# Refining a minibinder against ribonuclease P protein

A phenylalanine projects from a helix of the target, the ribonuclease P protein component from unclassified Porticoccaceae. It lies in a hydrophobic patch bordered by lysines and arginines. Every structure and binding outcome here is a computer prediction, not a measurement.

Target sequence: MPGAAFGKNRRLLKSSDYTEVFDNNSVRVAHPNLLILSQPNGTETSRLGLVIGKKNVPTAVARNKIKRVVRETFRLTELPVAVDLVFLARKDLGKLSSAELAALIRQSWGRLTARLNKEINRDA

Starting binder, 92 residues: EILEERVLTVELPMKDGSEETYTVTFRISRSTERPGYYLVESTAEAPDGRTSRRRFFFPSLEEIDSEAEDFAELYIGLAFDTDGIDFDFDNQ

This is the structural model for those sequences.
């Protein structure tokens, strides 16, 4: 159904895209179980990259569930400026229930939106 | 100029079930490139002696304390082509 809604134009496509965000992020959201890094990309379309290590999330089933929830909630989130994003799974993220995971990730998108709005208003 | 130097180890799982241990050195300074930020110059050394160097910018020492190891792990995965970290690249 929404597979086309998360096409190449909504994704970080290569390692240099990730390193650009790691090197130059300006707005971040931190939680004990996740980290979101962002950098305005100067375009009209936000892009998402996912980083989920086996150390932090040992099972493939859990990693795939996290990817799906992050992608789905990202697709439904309207950000006030287009950014390149890296979502990092941290320790114990995979231990959350599906409901807890979705709630945390939605809260995190909300925190990101608020912080991006604050940066936009500071520049205005 | 250098405020602090830290040495830590990062263990990453490999496809064959083994773990590789990397030695990471952080050299922390105030950034001149991004006012108000700290610069972390990270050197990772693989067990076979290969090294990788990377620069991270953080707005606070607290964020370095809590986040810099995660950054180092991710860059080790990129630099040494380990399979311990999933990146969502083009051919996903």
């Amino acid at each position: 159904m929404p597979g086309a809604a998360f096409g190449k134009n909504r994704r970080l496509l290569k390692s240099s895209d990730y390193t650009e965000v790691f090197d130059n992020n300006s707005v971040r959201v931190a939680h004990p179980n996740l980290l979101i890094l962002s950098q305005p990309n100067g375009t009209e379309t936000s892009r998402l990259g996912l980083v989920i290590g086996k150390k932090n999330v040992p099972t493939a089933v859990a990693r795939n569930k996290i990817k799906r929830v992050v992608r789905e909630t990202f697709r439904l989130t309207e950000l006030p400026v287009a950014v390149d994003l890296v979502f990092l799974a941290r320790k114990d993220l995979g231990k959350l229930s599906s409901a807890e995971l979705a709630a945390l990730i939605r809260q995190s998108w909300g925190r990101l939106t608020a912080r991006l709005n604050k940066e936009i208003n500071r520049d205005a | 100029e250098i405020l602090e130097e830290r040495v830590l180890t990062v263990e990453l799982p490999m496809k064959d079930g083994s773990e590789e241990t990397y030695t990471v050195t952080f050299r922390i300074s105030r950034s001149t490139e991004r006012p108000g930020y700290y610069l972390v110059e990270s050197t990772a050394e693989a067990p076979d002696g290969r090294t990788s160097r990377r620069r991270f910018f953080f707005p606070s020492l607290e964020e370095i304390d809590s986040e810099a190891e995660d950054f180092a792990e991710l860059y080790i995965g990129l630099a040494f082509d380990t399979d311990g970290i999933d990146f969502d690249f083009d051919n996903q």

That phenylalanine is the target's F22. The binder's helix meets it with L74 and Y75, while the binder's tail runs past target Y18 and along the backbone from L50 to K54. Each step makes a few swaps in the parent, meaning the best design so far.

Step 1. Making R54E, R55P and Q92A in the binder is expected to leave affinity for the target intact. Strand residue R54 loses its salt bridge to target D23, and the other two positions lose only glancing contacts. Binder E63 gains a salt bridge to target R28, which may compensate. The parent stays.

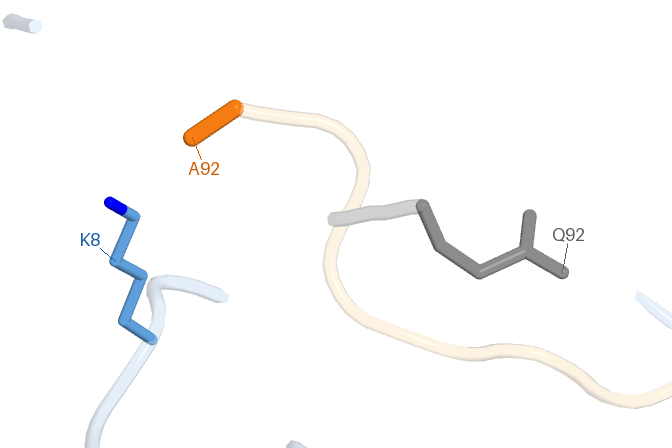
Q92A near target K8, with the old binder laid onto the new pose, the old side chain gray, the new one orange and the target residue blue. Dashes in these pictures mark polar contacts in a single prediction; some don't hold up in repeat predictions, and the text doesn't count them.

Step 2. With L78F and Q92H included, the binder is predicted to track the parent closely. On the binder's helix, leucine 78 rests against target T19, whereas the larger phenylalanine also reaches S15, Y18 and F22. Binder H92 finds no lasting partner. The wider contact brings no evident benefit, and neither swap is kept.

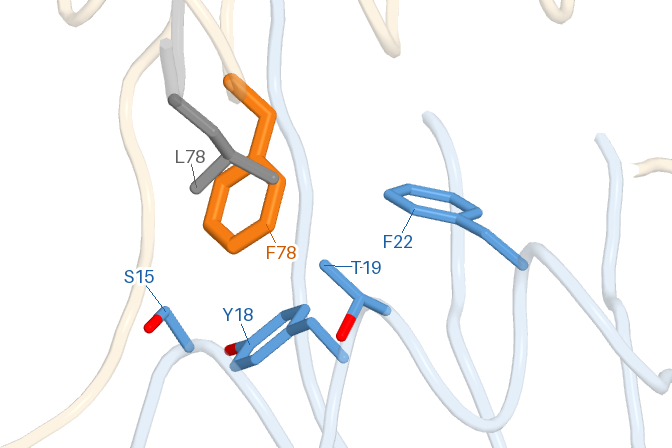
L78F with target S15, Y18, T19 and F22.

Step 3. It seems that G17D, D86Y and Q92E, placed in the parent, are inconsequential for predicted binding. Tail position 86 trades a salt bridge with target K67 for packing against I52, K54 and R63, perhaps an even exchange, and retains its backbone hydrogen bond to I52. Binder D17 and E92 only graze the target. The parent is unchanged.

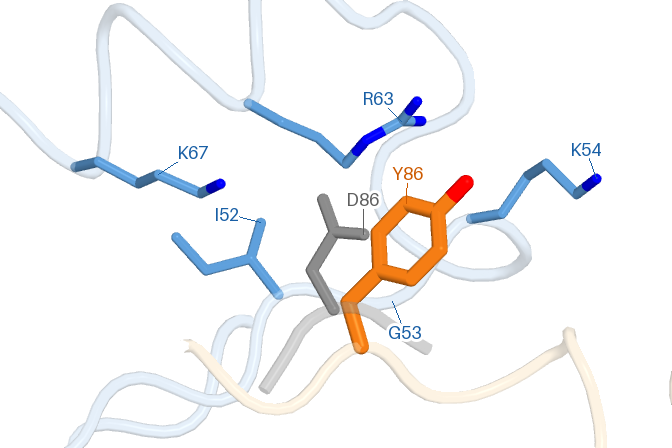
D86Y with target I52, K54, R63 and K67.

Step 4. Judged against the parent, R34K, L78I and F87Y confer no real change in modelled binding. Loop position 34 keeps its hydrogen bond to the target backbone at N25 but loses the one at D23. Binder position 78 shifts from target T19 to F22, and tail position 87 leaves target Y18 while staying against V51. These conservative swaps appear tolerated but are not adopted.

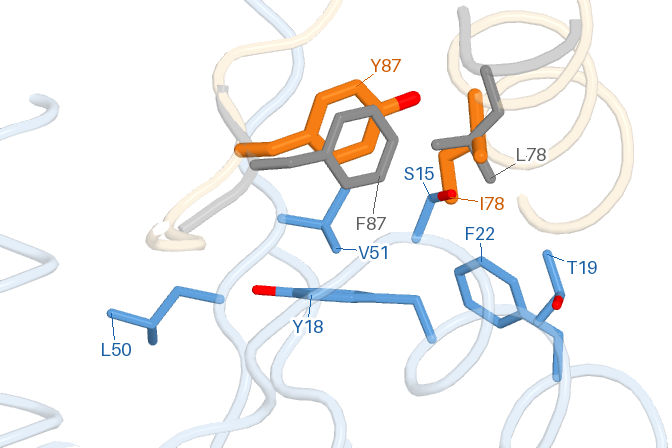
F87Y and L78I with target Y18, T19, F22 and V51.

Step 5. F89I and D90E in the binder's tail are expected to preserve affinity. Isoleucine 89 loses the ring's contact with target L13. The longer glutamate at 90 forms salt bridges with target K8 and R11, and its backbone pairs with that of L13. Gain and loss may cancel, and the parent stands.

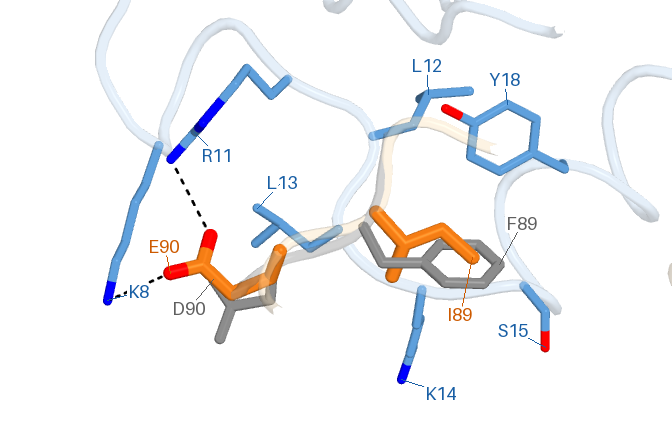
F89I and D90E with target K8, R11, L13 and Y18.

Step 6. With Y37N, F57K and D88Q included, the binder is predicted to stay level with the parent. Tail position 88 gives up a salt bridge to target R71 and hydrogen bonds to Y18 and L50. Strand residue K57 gains a backbone hydrogen bond to target R28, while loop residue N37 sits clear. The contacts do not readily explain why the losses cost so little. Nothing is carried forward.

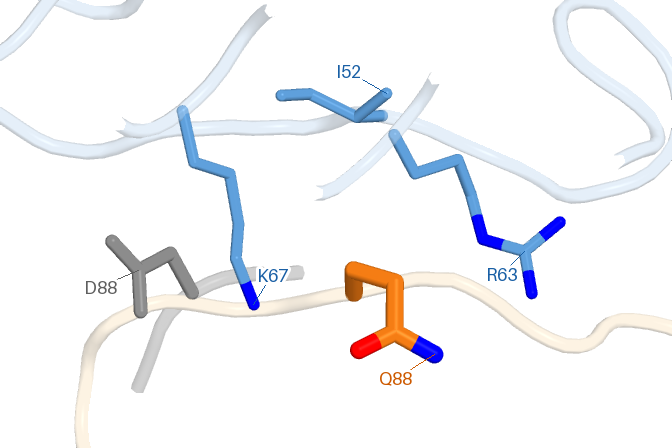
D88Q with target I52, R63 and K67, the old binder laid onto the new pose.

Step 7. F71Q and D90A, placed in the parent, seem unfavorable to predicted binding. Helix residue F71 normally lies against target L35 and L37, while binder D90 only brushes target R11. The variant cannot be placed reliably, so its contacts are unknown. A polar amide facing two leucines is a plausible cause, though neither swap is tested alone. Both are dropped.

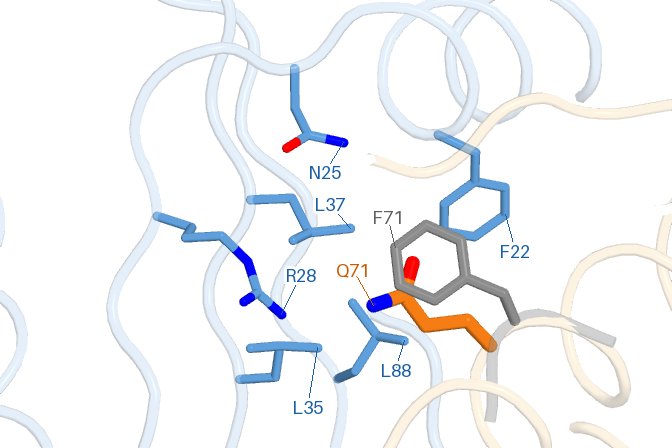
F71Q with target F22, R28, L35 and L37.

Step 8. Compared with the parent, F58V and D88S make little difference to computed binding. The smaller valine at strand position 58 scarcely reaches target R28. Binder S88 loses the salt bridge to target R71 but keeps the backbone hydrogen bonds to Y18 and L50. As in step 6, the charge at 88 looks dispensable. The parent remains.

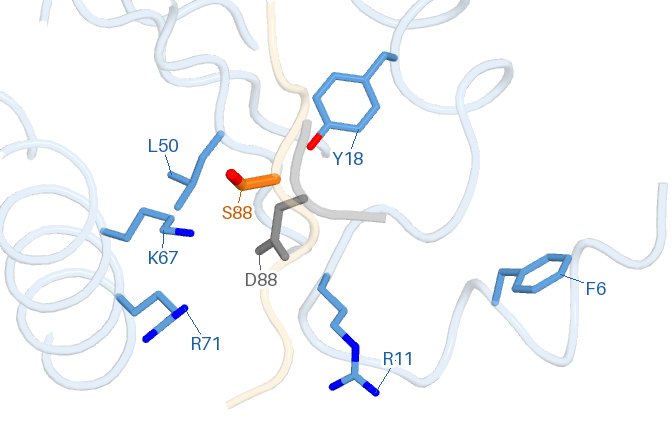
D88S with target Y18, L50, K67 and R71.

Step 9. E11K and D70I in the binder are expected to leave affinity about where it is. Helix position 70 replaces its salt bridge to target R90 with nonpolar packing on the same arginine, and binder S66 loses its backbone bond there. Strand residue K11 just grazes target K55. This salt bridge also appears optional, and the swaps are set aside.

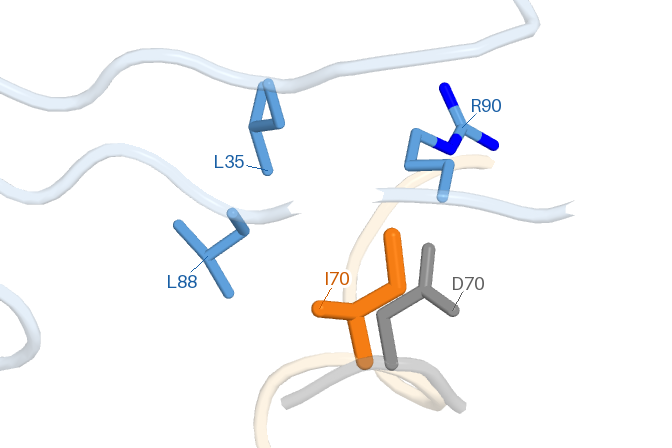
D70I with target L35, L88 and R90.

Step 10. As long as D70S and N91D are included, the binder is predicted to outbind the parent by a wide margin. Serine 70 offers target R90 a hydrogen bond in place of the salt bridge. Tail position 91, previously free, now brings a negative charge close to target R11 and R71. Elsewhere, binder F56, E67 and E73 gain packing on target F22, A30 and K55, respectively. A small polar residue may let the helix settle better, but the credit belongs to the pair. This design becomes the parent.

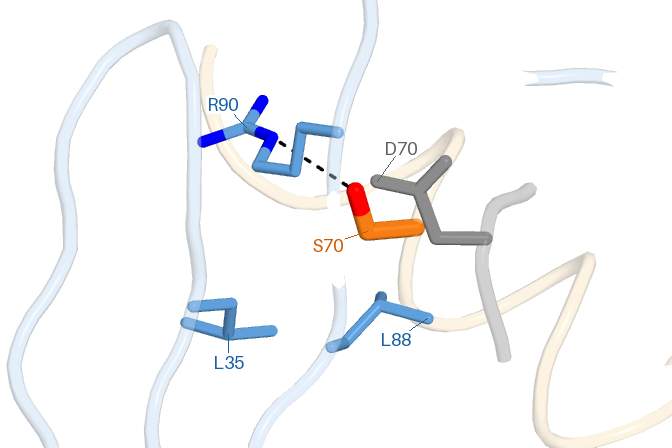
D70S with target L35, L88 and R90.

Step 11. It seems that R54A, F57P and D88T, placed in the new parent, are highly unfavorable to predicted binding. In the parent, R54 engages target F22 and D23, F57 skims target R28, and D88 holds target Y18, L50 and R71. No dependable arrangement emerges for the variant. Proline might distort the binder's strand just as two salt bridges are removed, but the causes cannot be separated. All three are discarded.

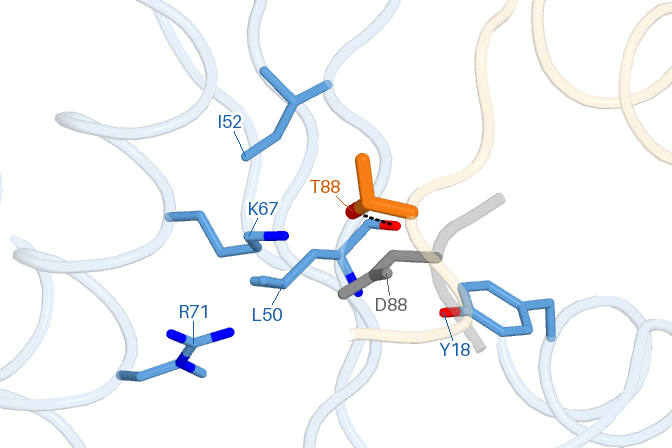
D88T with target Y18, L50 and R71.

Step 12. Judged against the parent, E67Q, L74I and I85V confer improved modelled binding. On the helix, Q67 loses the salt bridge to target R28 but still rests on A30 and L35. Binder I74 keeps target F22 and L88 while releasing V51, which tail position 85 grazes both before and after. A subtler fit may be responsible, since the contacts show no obvious gain. All three swaps enter the parent.

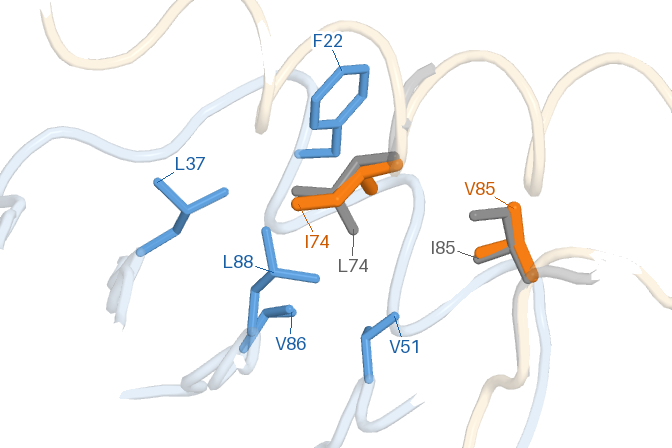
L74I and I85V with target F22, L37, V51 and L88.

Step 13. R54Y, S66E and S70D in the binder are expected to lower affinity sharply. Tyrosine 54 loses the arginine's packing on target F22 and its salt bridge to D23. Binder E66 keeps the backbone bond to target R90, and D70 restores the salt bridge there, yet binder L12 and P13 come away from the target's K54–K55 loop. Undoing part of step 10 may contribute, as may the loss at 54, although step 1 tolerates losing that arginine. The parent is retained.

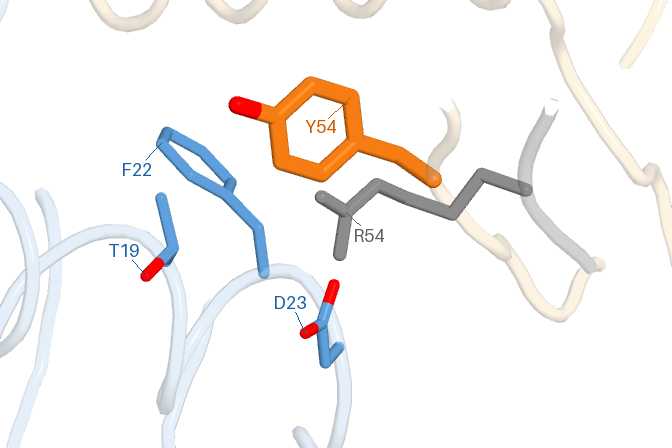
R54Y with target T19, F22 and D23.

Step 14. With V10D, F57V and L78R included, the binder is predicted to fall far short of the parent. The parent's L78 covers target Y18, T19 and F22, its F57 backbone bonds to target R28, and its V10 lightly meets target K55. The variant's placement is too uncertain to read contacts from. Arginine probably suits that largely hydrophobic patch poorly, and aspartate could unsettle the binder's first strand. None is kept.

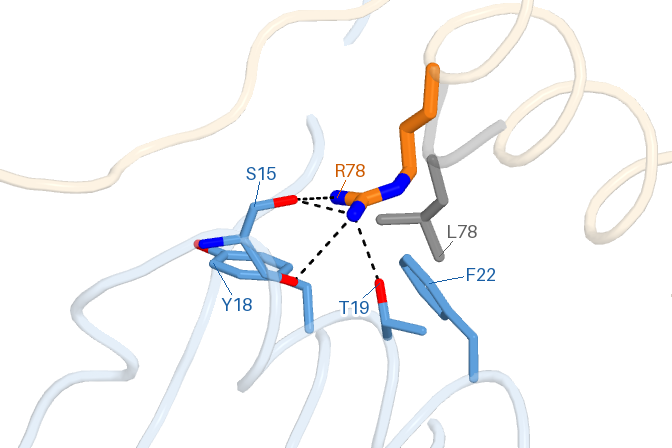
L78R with target S15, Y18, T19 and F22.

Step 15. Y37E, F56H and Y75Q, placed in the parent, seem favorable to predicted binding. Histidine at strand position 56 preserves ring packing on target F22 and adds a hydrogen bond to its backbone, which a phenylalanine side chain cannot make. Helix position 75 still leans on target F22, and loop position 37 remains out of contact. The new bond is a plausible contributor, and all three swaps are carried forward.

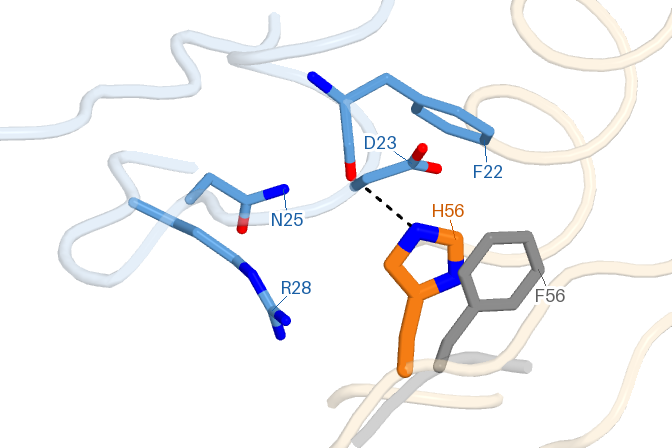
F56H with target F22, D23, N25 and R28.

Step 16. Relative to the parent, E11P, E73L and D83P confer no appreciable change in computed binding. Leucine at helix position 73 still lies against target K55 but loses the salt bridge to it and the hydrogen bond to N56. Binder P11 gains a backbone bond to target K55, possibly offsetting this, while loop position 83 stays free. The parent carries on unchanged.

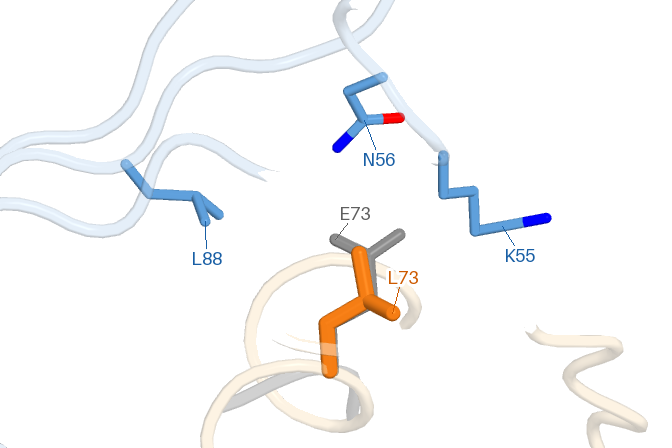
E73L with target K55, N56 and L88.

Step 17. H56F and D86Y in the binder are expected to lower affinity for the target. Phenylalanine 56 still contacts target F22 but loses the hydrogen bond to its backbone. Tail position 86 goes from faint contacts to packing on target G53 and K54. Because D86Y is tolerated in step 3, albeit in a different background, the lost histidine is the likelier cause. Both swaps are rejected.

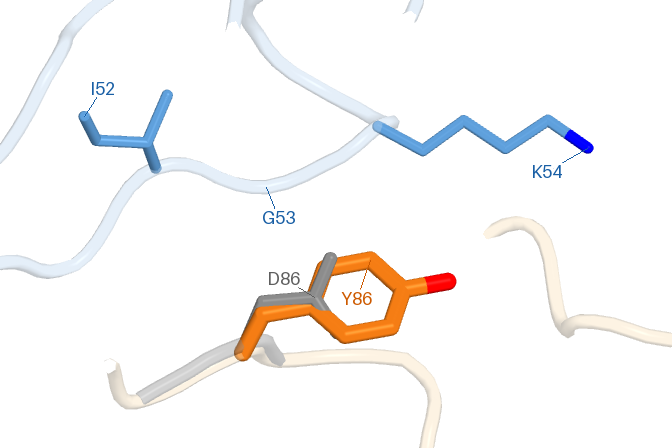
D86Y with target I52, G53 and K54.

The best design overall comes from step 15 and carries Y37E, F56H, E67Q, D70S, L74I, Y75Q, I85V and N91D. It is predicted to bind far better than the starting binder, with a confidently modelled interface.

Final sequence: EILEERVLTVELPMKDGSEETYTVTFRISRSTERPGEYLVESTAEAPDGRTSRRRHFFPSLEEIDSQAESFAEIQIGLAFDTDGVDFDFDDQ

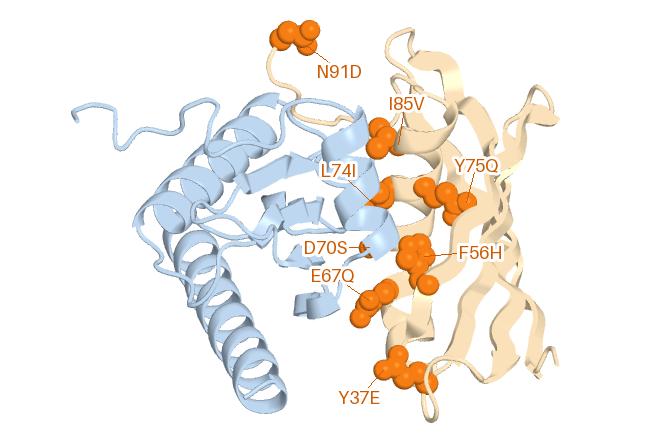
The whole final complex, with the target pale blue, the binder pale orange and side chains that differ from the start as orange spheres.

The predictions favor a binder that surrounds target F22 with hydrophobic side chains: an aromatic at 71 that also reaches target L35 and L37, an aliphatic residue at 74, and a nonpolar residue at 78. At the rim, they favor histidine at 56 to bond with the backbone of target F22, serine at 70 facing target R90, and glutamines at 67 and 75, although each arrives alongside other swaps. Binder R54 pairs with target D23, and binder E69 and E73 with target K55. The tail contributes F87 and F89 against target Y18, backbone hydrogen bonds at 88, and an acid at 91 near target arginines.

Although the site is rich in positive charge, several salt bridges appear expendable, and extra contacts alone do not ensure better predicted binding. The swaps to avoid, each implicated only as part of a group, are polar or charged residues at 71 or 78, a return to aspartate at 70 or phenylalanine at 56, and potential strand breakers such as proline at 57 or aspartate at 10.